The target was a bacterial hemerythrin-like domain-containing protein, and the binder was a 92-residue minibinder.

Target sequence: MPLIEWDENFSVNIDRIDREHRKLIGLINQLHEAMLEQKAQKAMTAIVTEMVDYAQTHFATEELYMEEFRYPDLDLHRVEHQKFIEKTDELRKRVSQGEFVLSLEVMRFLRDWLKGHILGTDKKYAPFLNENGIT

Starting binder: SRLRRLLDGLIAAIREFAKMVPKDGRNKIYLYIDNAKRYFKNGDLVSVVEELVKLAMEVDKFGKENPENIEDAISTFERIGYVAFEIELAAQ

Computed backbone of the complex, before any changes:
Amino acid sequence: MPLIEWDENFSVNIDRIDREHRKLIGLINQLHEAMLEQKAQKAMTAIVTEMVDYAQTHFATEELYMEEFRYPDLDLHRVEHQKFIEKTDELRKRVSQGEFVLSLEVMRFLRDWLKGHILGTDKKYAPFLNENGIT
Amino acid sequence: SRLRRLLDGLIAAIREFAKMVPKDGRNKIYLYIDNAKRYFKNGDLVSVVEELVKLAMEVDKFGKENPENIEDAISTFERIGYVAFEIELAAQ
């Protein structure tokens, strides 16, 4: 059973963004499955790295759309993206310094941030971009 | 239940791990296990998670002090985290 199941409430009515959100949800589900299988910390770190790298590419896509059409709250949206980057950098730094990273802390952050961002903040730009012809 | 099976399996693994731990740390581990079992029976899942976090901190301490056992410590630490996460999900 996946940790997060896609449903229509996740959609922002933009095909590319919905596909990218489904990919991010898939990566969180892969991380959860790796926890269930008790995979080595190196394998867990690889999945987190892939998710963080993909998220940054996804954030760039969102910011490009918002900037091109001058979305009023772009700066506030960028702050949320920056908070994700700062938190994930903190977690990677703790691992590189030999600190055990508790799976609870990582999963709690990724689950809560991603659902909150997609279901809240990203939904706010959807009507604006849709009215400008982005679907 | 699934949560009970996860907790029971974790406790069994930690009891084996605790055999490697010096008396002082081992006694703390047994205390946290007993507390977690008691909270679980009472339906207090939040307190179960808190005890599992304390348990993880003891395992982390042992692993850092005993590098020859580092792989067992890491495996046990991550298993505690997984079970704590599943119990926290059920508490929400």
């Amino acid at each position: 059973m996946p940790l997060i199941e896609w449903d229509e409430n996740f959609s922002v009515n933009i095909d590319r963004i919905d596909r990218e959100h489904r990919k991010l949800i898939g990566l969180i589900n892969q991380l959860h499955e790796a926890m269930l299988e008790q995979k080595a910390q190196k394998a867990m770190t690889a999945i987190v790295t892939e998710m963080v790298d993909y998220a940054q590419t996804h954030f760039a896509t969102e910011e490009l759309y918002m900037e091109e059409f001058r979305y009023p709250d772009l700066d506030l949206h960028r702050v949320e993206h920056q908070k994700f980057i700062e938190k994930t950098d903190e977690l990677r730094k703790r691992v590189s310094q030999g600190e055990f990273v508790l799976s609870l802390e990582v999963m709690r952050f990724l689950r809560d941030w991603l659902k909150g961002h997609i279901l809240g903040t990203d939904k706010k730009y959807a009507p604006f971009l849709n009215e400008n012809g982005i679907t | 239940s699934r949560l009970r099976r996860l907790l029971d399996g974790l406790i069994a693994a930690i009891r084996e791990f605790a055999k490697m731990v010096p008396k002082d740390g081992r006694n703390k581990i047994y205390l946290y296990i007993d507390n977690a079992k008691r909270y679980f029976k009472n339906g207090d899942l939040v307190s179960v998670v808190e005890e599992l976090v304390k348990l993880a901190m003891e395992v982390d301490k042992f692993g850092k002090e005993n590098p020859e056992n580092i792989e067992d410590a890491i495996s046990t630490f991550e298993r505690i985290g997984y079970v704590a996460f599943e119990i926290e999900l059920a508490a929400q």

The target's site combined helical residues, including His32, Met35, Leu36, Lys39 to Gln41, Ser103, Leu104, Met107, Arg108 and Arg111, with loop residues Leu3, Gln38 and Phe100 to Leu102. The binder faced it mainly with its fourth helix.

All structures, and all judgments of whether binding rose, fell or held, were computed rather than measured. Each candidate was compared with the template, the best design up to that point.

## Candidate 1: Asp60Ala

Asp60, on the binder's third helix, lay against target Phe100. Incorporating Asp60Ala was predicted to boost affinity greatly. Alanine kept that contact, while binder Lys64 reached target Phe100, binder Phe77 reached target Gln41, and binder Gln92 hydrogen-bonded to target Arg111. Removing a charge beside an aromatic ring probably made the patch easier to bury. This candidate became the template.

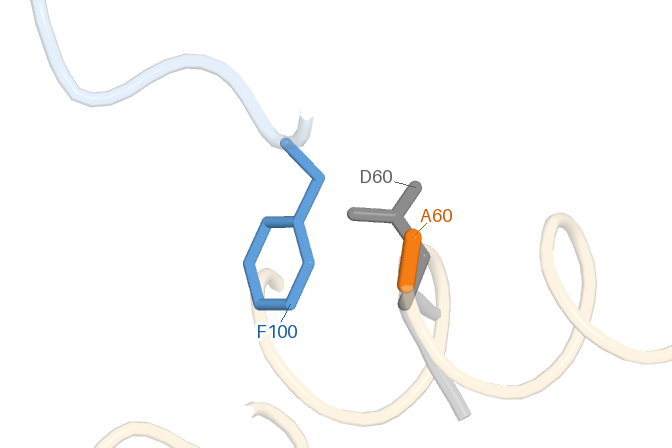
Asp60Ala beside target Phe100, with the old side chain gray, the new one orange and the target blue. These views use one predicted model apiece and draw its polar contacts as dashes; some don't hold up in repeat predictions, and the text doesn't count them.

## Candidate 2: Phe77Tyr

Phe77, on the binder's fourth helix, touched target Gln41, Phe100, Val101 and Leu102. Following Phe77Tyr, the binder was predicted to bind far more weakly. Tyrosine hydrogen-bonded to the Leu102 backbone but left Gln41, and binder Glu78 lost its hydrogen bonds to the backbone of target Ala40 and Gln41. Accommodating the hydroxyl may have cost more than its bond returned.

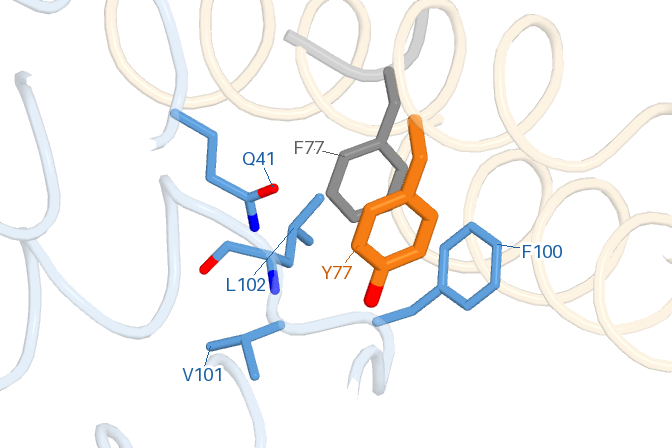
Phe77Tyr with target Gln41, Phe100, Val101 and Leu102.

## Candidate 3: Tyr82Gln

Further along that helix, binder Tyr82 rested on target Met35 and Leu36. The Tyr82Gln variant was modelled as binding worse. Glutamine retained only Met35, and although binder Glu86 picked up Leu36, contacts elsewhere with target Gln41 and Leu102 were lost. A broad ring probably covered this nonpolar patch better than a flexible amide.

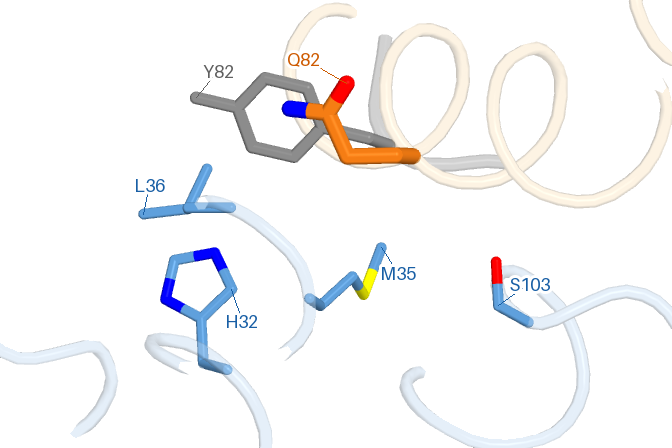
Tyr82Gln with target His32, Met35, Leu36 and Ser103.

## Candidate 4: Gly81Ile

Gly81, on the binder's fourth helix, only grazed target Met35, Leu102, Ser103 and Leu104. The prediction classed Gly81Ile as strongly affinity-reducing. Isoleucine met Leu102 and Leu104, but binder Ala56 lost Leu102. The branched side chain probably obstructed a close approach that glycine allowed.

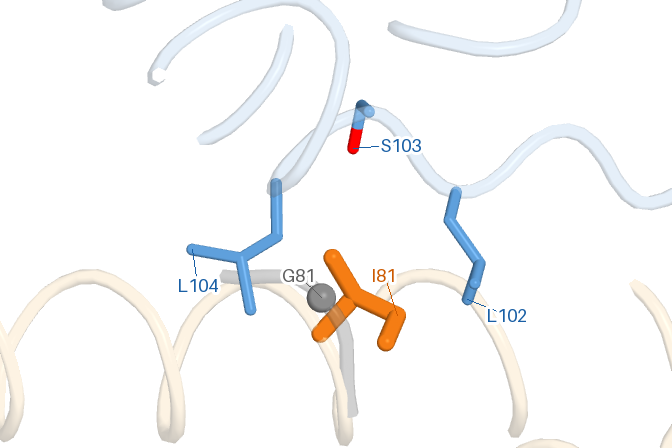
Gly81Ile with target Leu102, Ser103 and Leu104.

## Candidate 5: Ala73Trp

Ala73, early in the binder's fourth helix, touched target Phe100. With Ala73Trp in place, predicted binding stayed about level. Tryptophan also met Phe100, while binder Ala60 and Lys64 lost it, suggesting an even exchange of contacts. The template was unchanged.

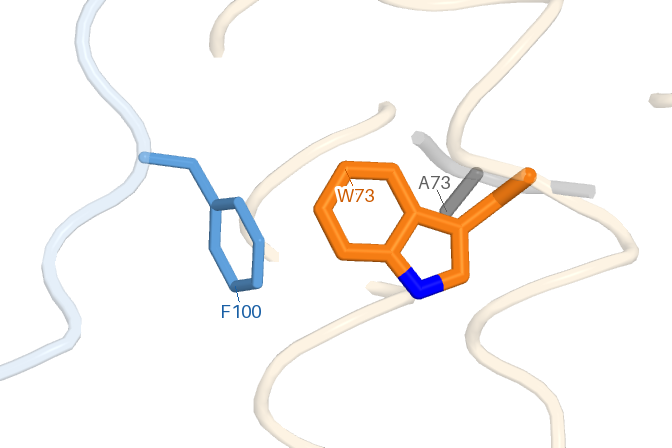
Ala73Trp with target Phe100.

## Candidate 6: Phe77His/Glu78Leu

Binder Phe77 spanned target Gln41 and the Phe100 loop. Its neighbour Glu78 touched target Lys39 and Gln41 and hydrogen-bonded to the Ala40 and Gln41 backbone. The Phe77His/Glu78Leu variant's affinity was estimated to be far below the template's. Histidine kept the loop but lost Gln41, and leucine, whose side chain cannot hydrogen-bond, moved to target Met44. Either mutation could have contributed.

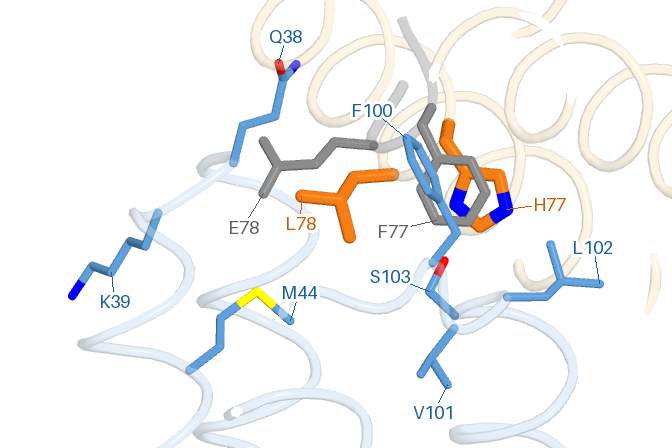
Phe77His/Glu78Leu with target Gln38, Lys39, Met44 and Phe100 to Ser103.

## Candidate 7: Phe77Leu

Phe77Leu replaced the binder ring that touched target Gln41 and Phe100 to Leu102. Incorporating it was predicted to reduce affinity. Leucine held Gln41 and Phe100 but missed Val101 and Leu102. Hydrophobicity alone seemed insufficient without phenylalanine's reach and flat face.

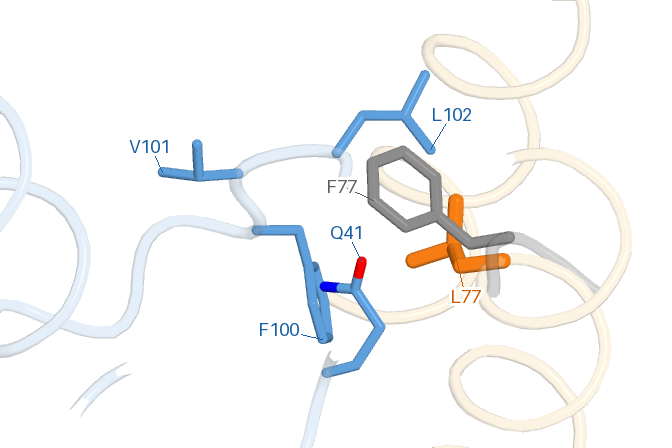
Phe77Leu with target Gln41, Phe100, Val101 and Leu102.

## Candidate 8: Lys64Thr/Phe77Tyr

Lys64, on the binder's third helix, shared target Phe100 with binder Phe77. Following Lys64Thr/Phe77Tyr, computed binding was far weaker. Threonine scarcely reached Phe100, tyrosine lost target Gln41, and binder Glu78 again lost its bonds to the target backbone. Since Phe77Tyr alone had fared similarly, threonine's effect remained unclear.

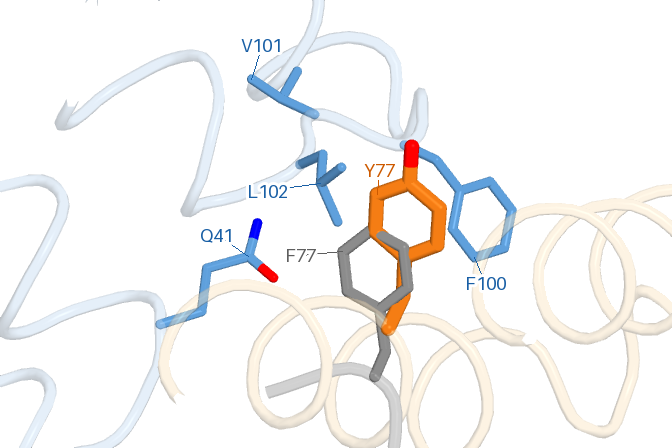
Phe77Tyr with target Gln41, Phe100, Val101 and Leu102.

## Candidate 9: Ile70Glu/Ala73Leu

Ile70 and Ala73, on the binder's fourth helix, both touched target Phe100. The Ile70Glu/Ala73Leu variant was predicted to bind better. Leucine kept Phe100, glutamate made no lasting target contact, and binder Lys64 lost the ring. Leucine may have covered Phe100 while glutamate faced water, but neither mutation was tested alone. Both entered the template.

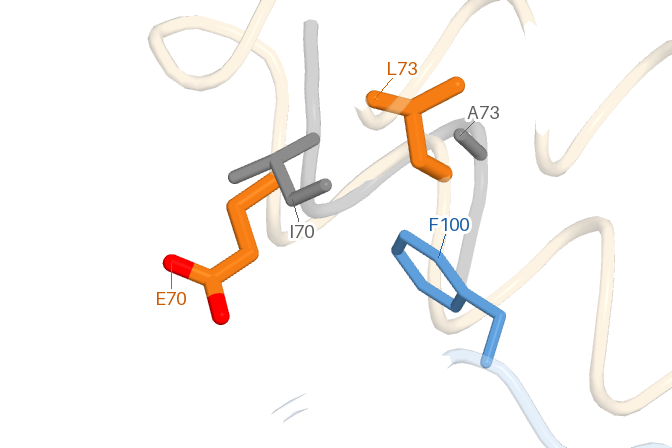
Ile70Glu/Ala73Leu with target Phe100.

## Candidate 10: Val53Tyr

Val53, on the binder's third helix, lightly brushed target Leu102 and Leu104. Val53Tyr was computationally classed as affinity-reducing. Tyrosine settled against Leu102 with no losses elsewhere, so the contacts did not explain the decline.

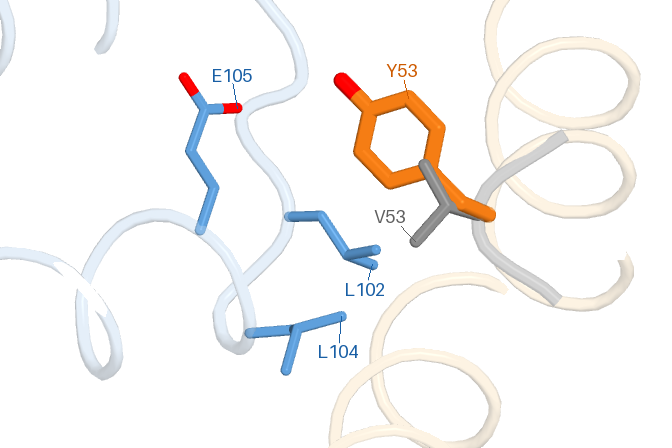
Val53Tyr with target Leu102, Leu104 and Glu105.

## Candidate 11: Glu78Trp

Binder Glu78 now lay along target Gln38 to Gln41, still bonded to the Ala40 and Gln41 backbone. With Glu78Trp in place, predicted binding fell sharply. Tryptophan turned to target Met44 and Ser103, with a backbone hydrogen bond to the latter, and binder Phe77 lost Gln41. The new contacts apparently could not replace the carboxylate's anchoring.

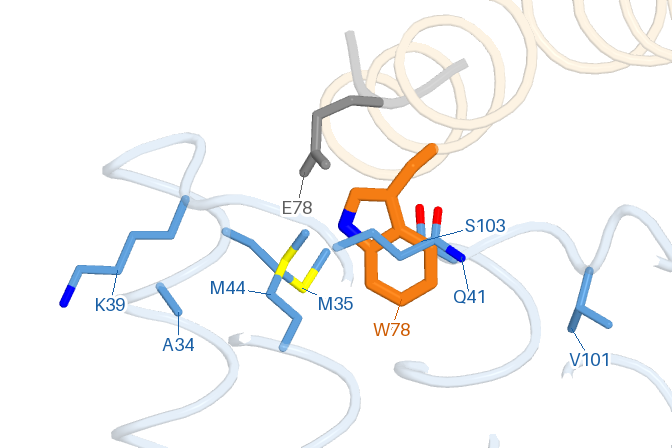
Glu78Trp with target Ala34, Met35, Lys39, Gln41, Met44, Val101 and Ser103.

## Candidate 12: Glu78Asp

Glu78Asp shortened the binder's acidic side chain alongside target Gln38 to Gln41. This variant's affinity was estimated to be higher than the template's. Aspartate gave up Lys39 but kept the backbone bonds and added a hydrogen bond to Gln41. Binder Arg79 and Phe85 also reached target Gln38 and Arg111, respectively. The shorter, less flexible acid probably allowed a closer fit, and it was carried forward.

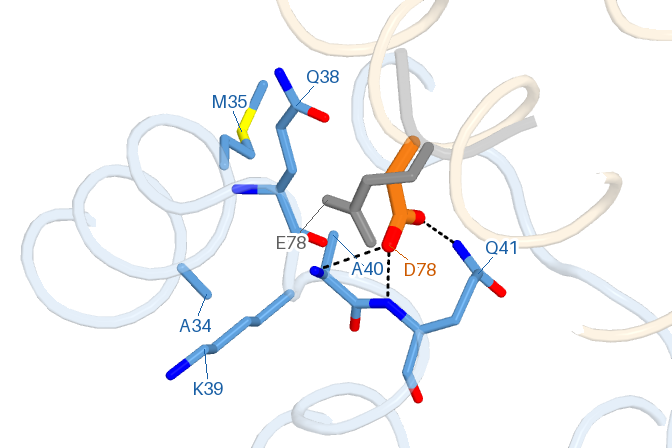
Glu78Asp with target Ala34, Met35 and Gln38 to Gln41.

## Candidate 13: Phe85Val

Phe85, late in the binder's fourth helix, nestled among target Leu3, His32, Met35, Leu104, Met107 and Arg111. Incorporating Phe85Val was predicted to reduce affinity greatly. Valine reached only Met35 and Leu104, probably leaving a largely nonpolar pocket underfilled. New polar contacts from binder Glu86 and Glu88 did not compensate.

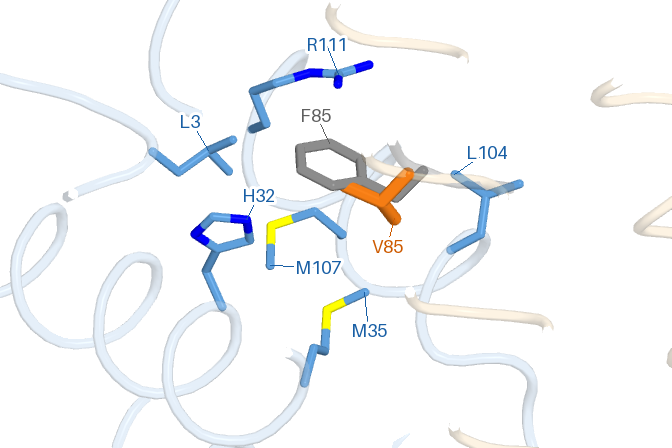
Phe85Val with target Leu3, His32, Met35, Leu104, Met107 and Arg111.

## Candidate 14: Glu88Leu

Glu88, near the binder's C-terminus, formed a salt bridge with target Arg108. Following Glu88Leu, the binder was expected to bind about as strongly as before. Leucine still leaned on Arg108, suggesting that the charge pair added little or that nonpolar contact replaced it. The template kept glutamate.

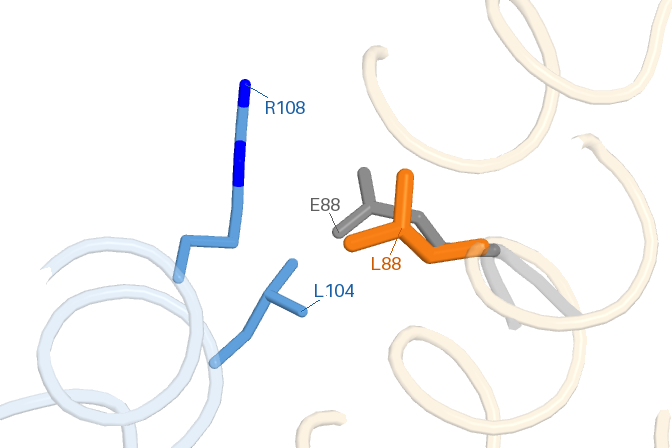
Glu88Leu with target Leu104 and Arg108.

## Candidate 15: Glu88Asp

Glu88Asp shortened the binder acid paired with target Arg108. The variant was modelled as binding about as well as the template. Aspartate preserved the salt bridge and touched target Leu104, so length seemed to matter little here. It was not adopted.

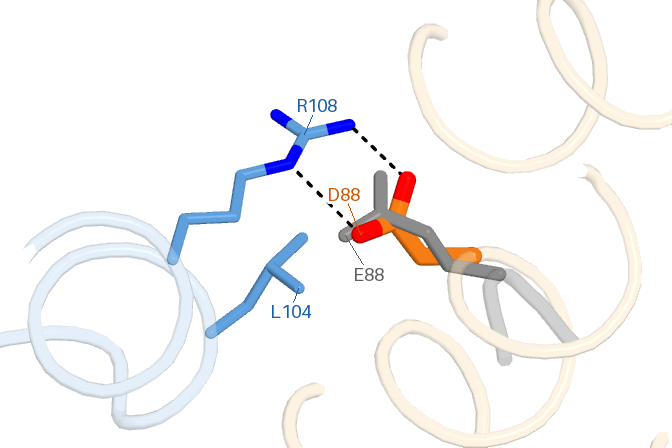
Glu88Asp with target Leu104 and Arg108.

## Candidate 16: Phe77Tyr/Gly81Leu

Binder Phe77 met target Gln41 and the Phe100 loop, while binder Gly81 skimmed target Met35 and Leu102 to Leu104. The prediction classed Phe77Tyr/Gly81Leu as strongly affinity-reducing. Tyrosine bonded to the target's Val101 backbone, and leucine took up Leu102, which both Tyr77 and binder Ala56 lost. Crowding was plausible, although leucine's own effect was not isolated.

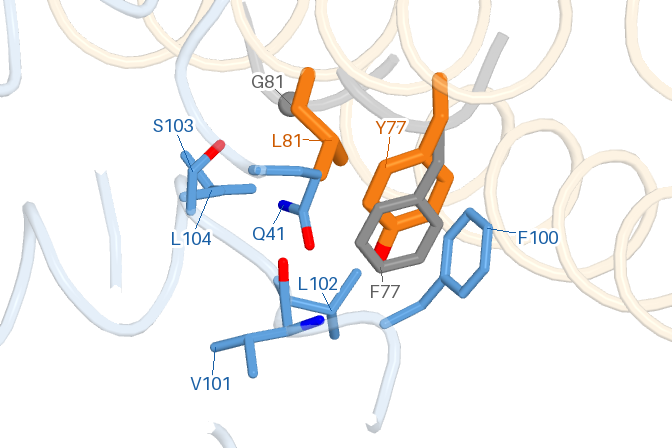
Phe77Tyr/Gly81Leu with target Gln41 and Phe100 to Leu104.

## Candidate 17: Leu73Val

Binder Leu73 sat against target Phe100. With Leu73Val in place, computed binding stayed roughly level. Valine kept the contact, suggesting that this position tolerated nonpolar side chains of different sizes. The template retained leucine.

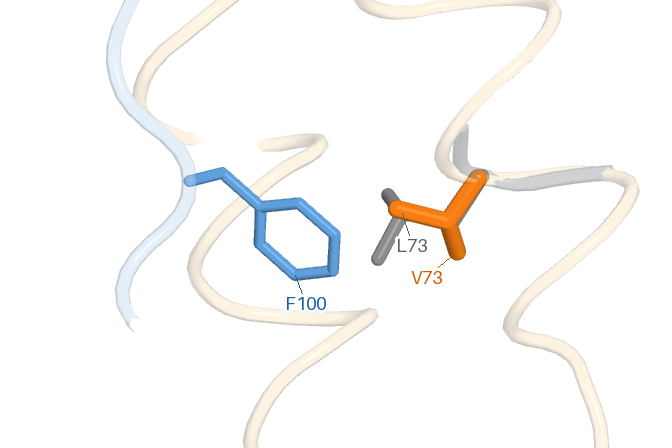
Leu73Val with target Phe100.

## What the predictions favored

Candidate 12 was the best overall. It carried Asp60Ala/Ile70Glu/Ala73Leu/Glu78Asp and was predicted to bind far better than the starting design.

Final binder: SRLRRLLDGLIAAIREFAKMVPKDGRNKIYLYIDNAKRYFKNGDLVSVVEELVKLAMEVAKFGKENPENEEDLISTFDRIGYVAFEIELAAQ

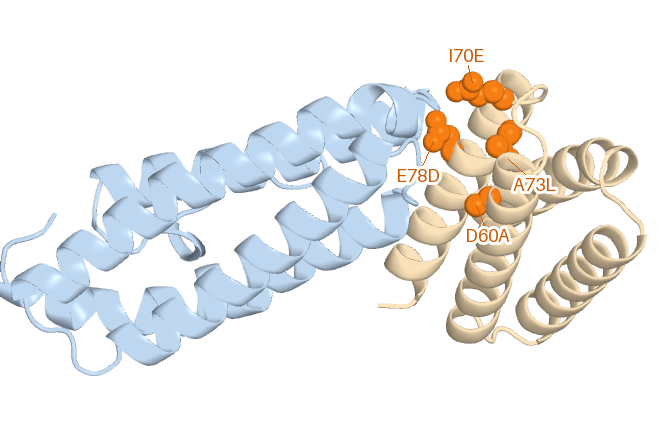
The final complex, with the target pale blue, the binder pale orange and side chains that differ from the start as orange spheres.

The predictions favored an interface carried by the binder's fourth helix. Phenylalanine suited position 77, against the target's Phe100 loop, and position 85, in the pocket around target Met35 and Leu104. Tyrosine at 82 covered target Met35 and Leu36, and an acid at 78, preferably aspartate, held the backbone of target Ala40 and Gln41. Around target Phe100, alanine was preferred to aspartate at binder position 60, and leucine or valine at 73 did well alongside Glu70. Binder position 88 accepted either acid or leucine.

The predictions argued against polar rings or leucine at binder position 77, bulky hydrophobic residues at 78, glutamine at 82 and a small side chain at 85. They also disfavored enlarging binder Gly81 or Val53, where light contact with the target apparently did not mean room to fill.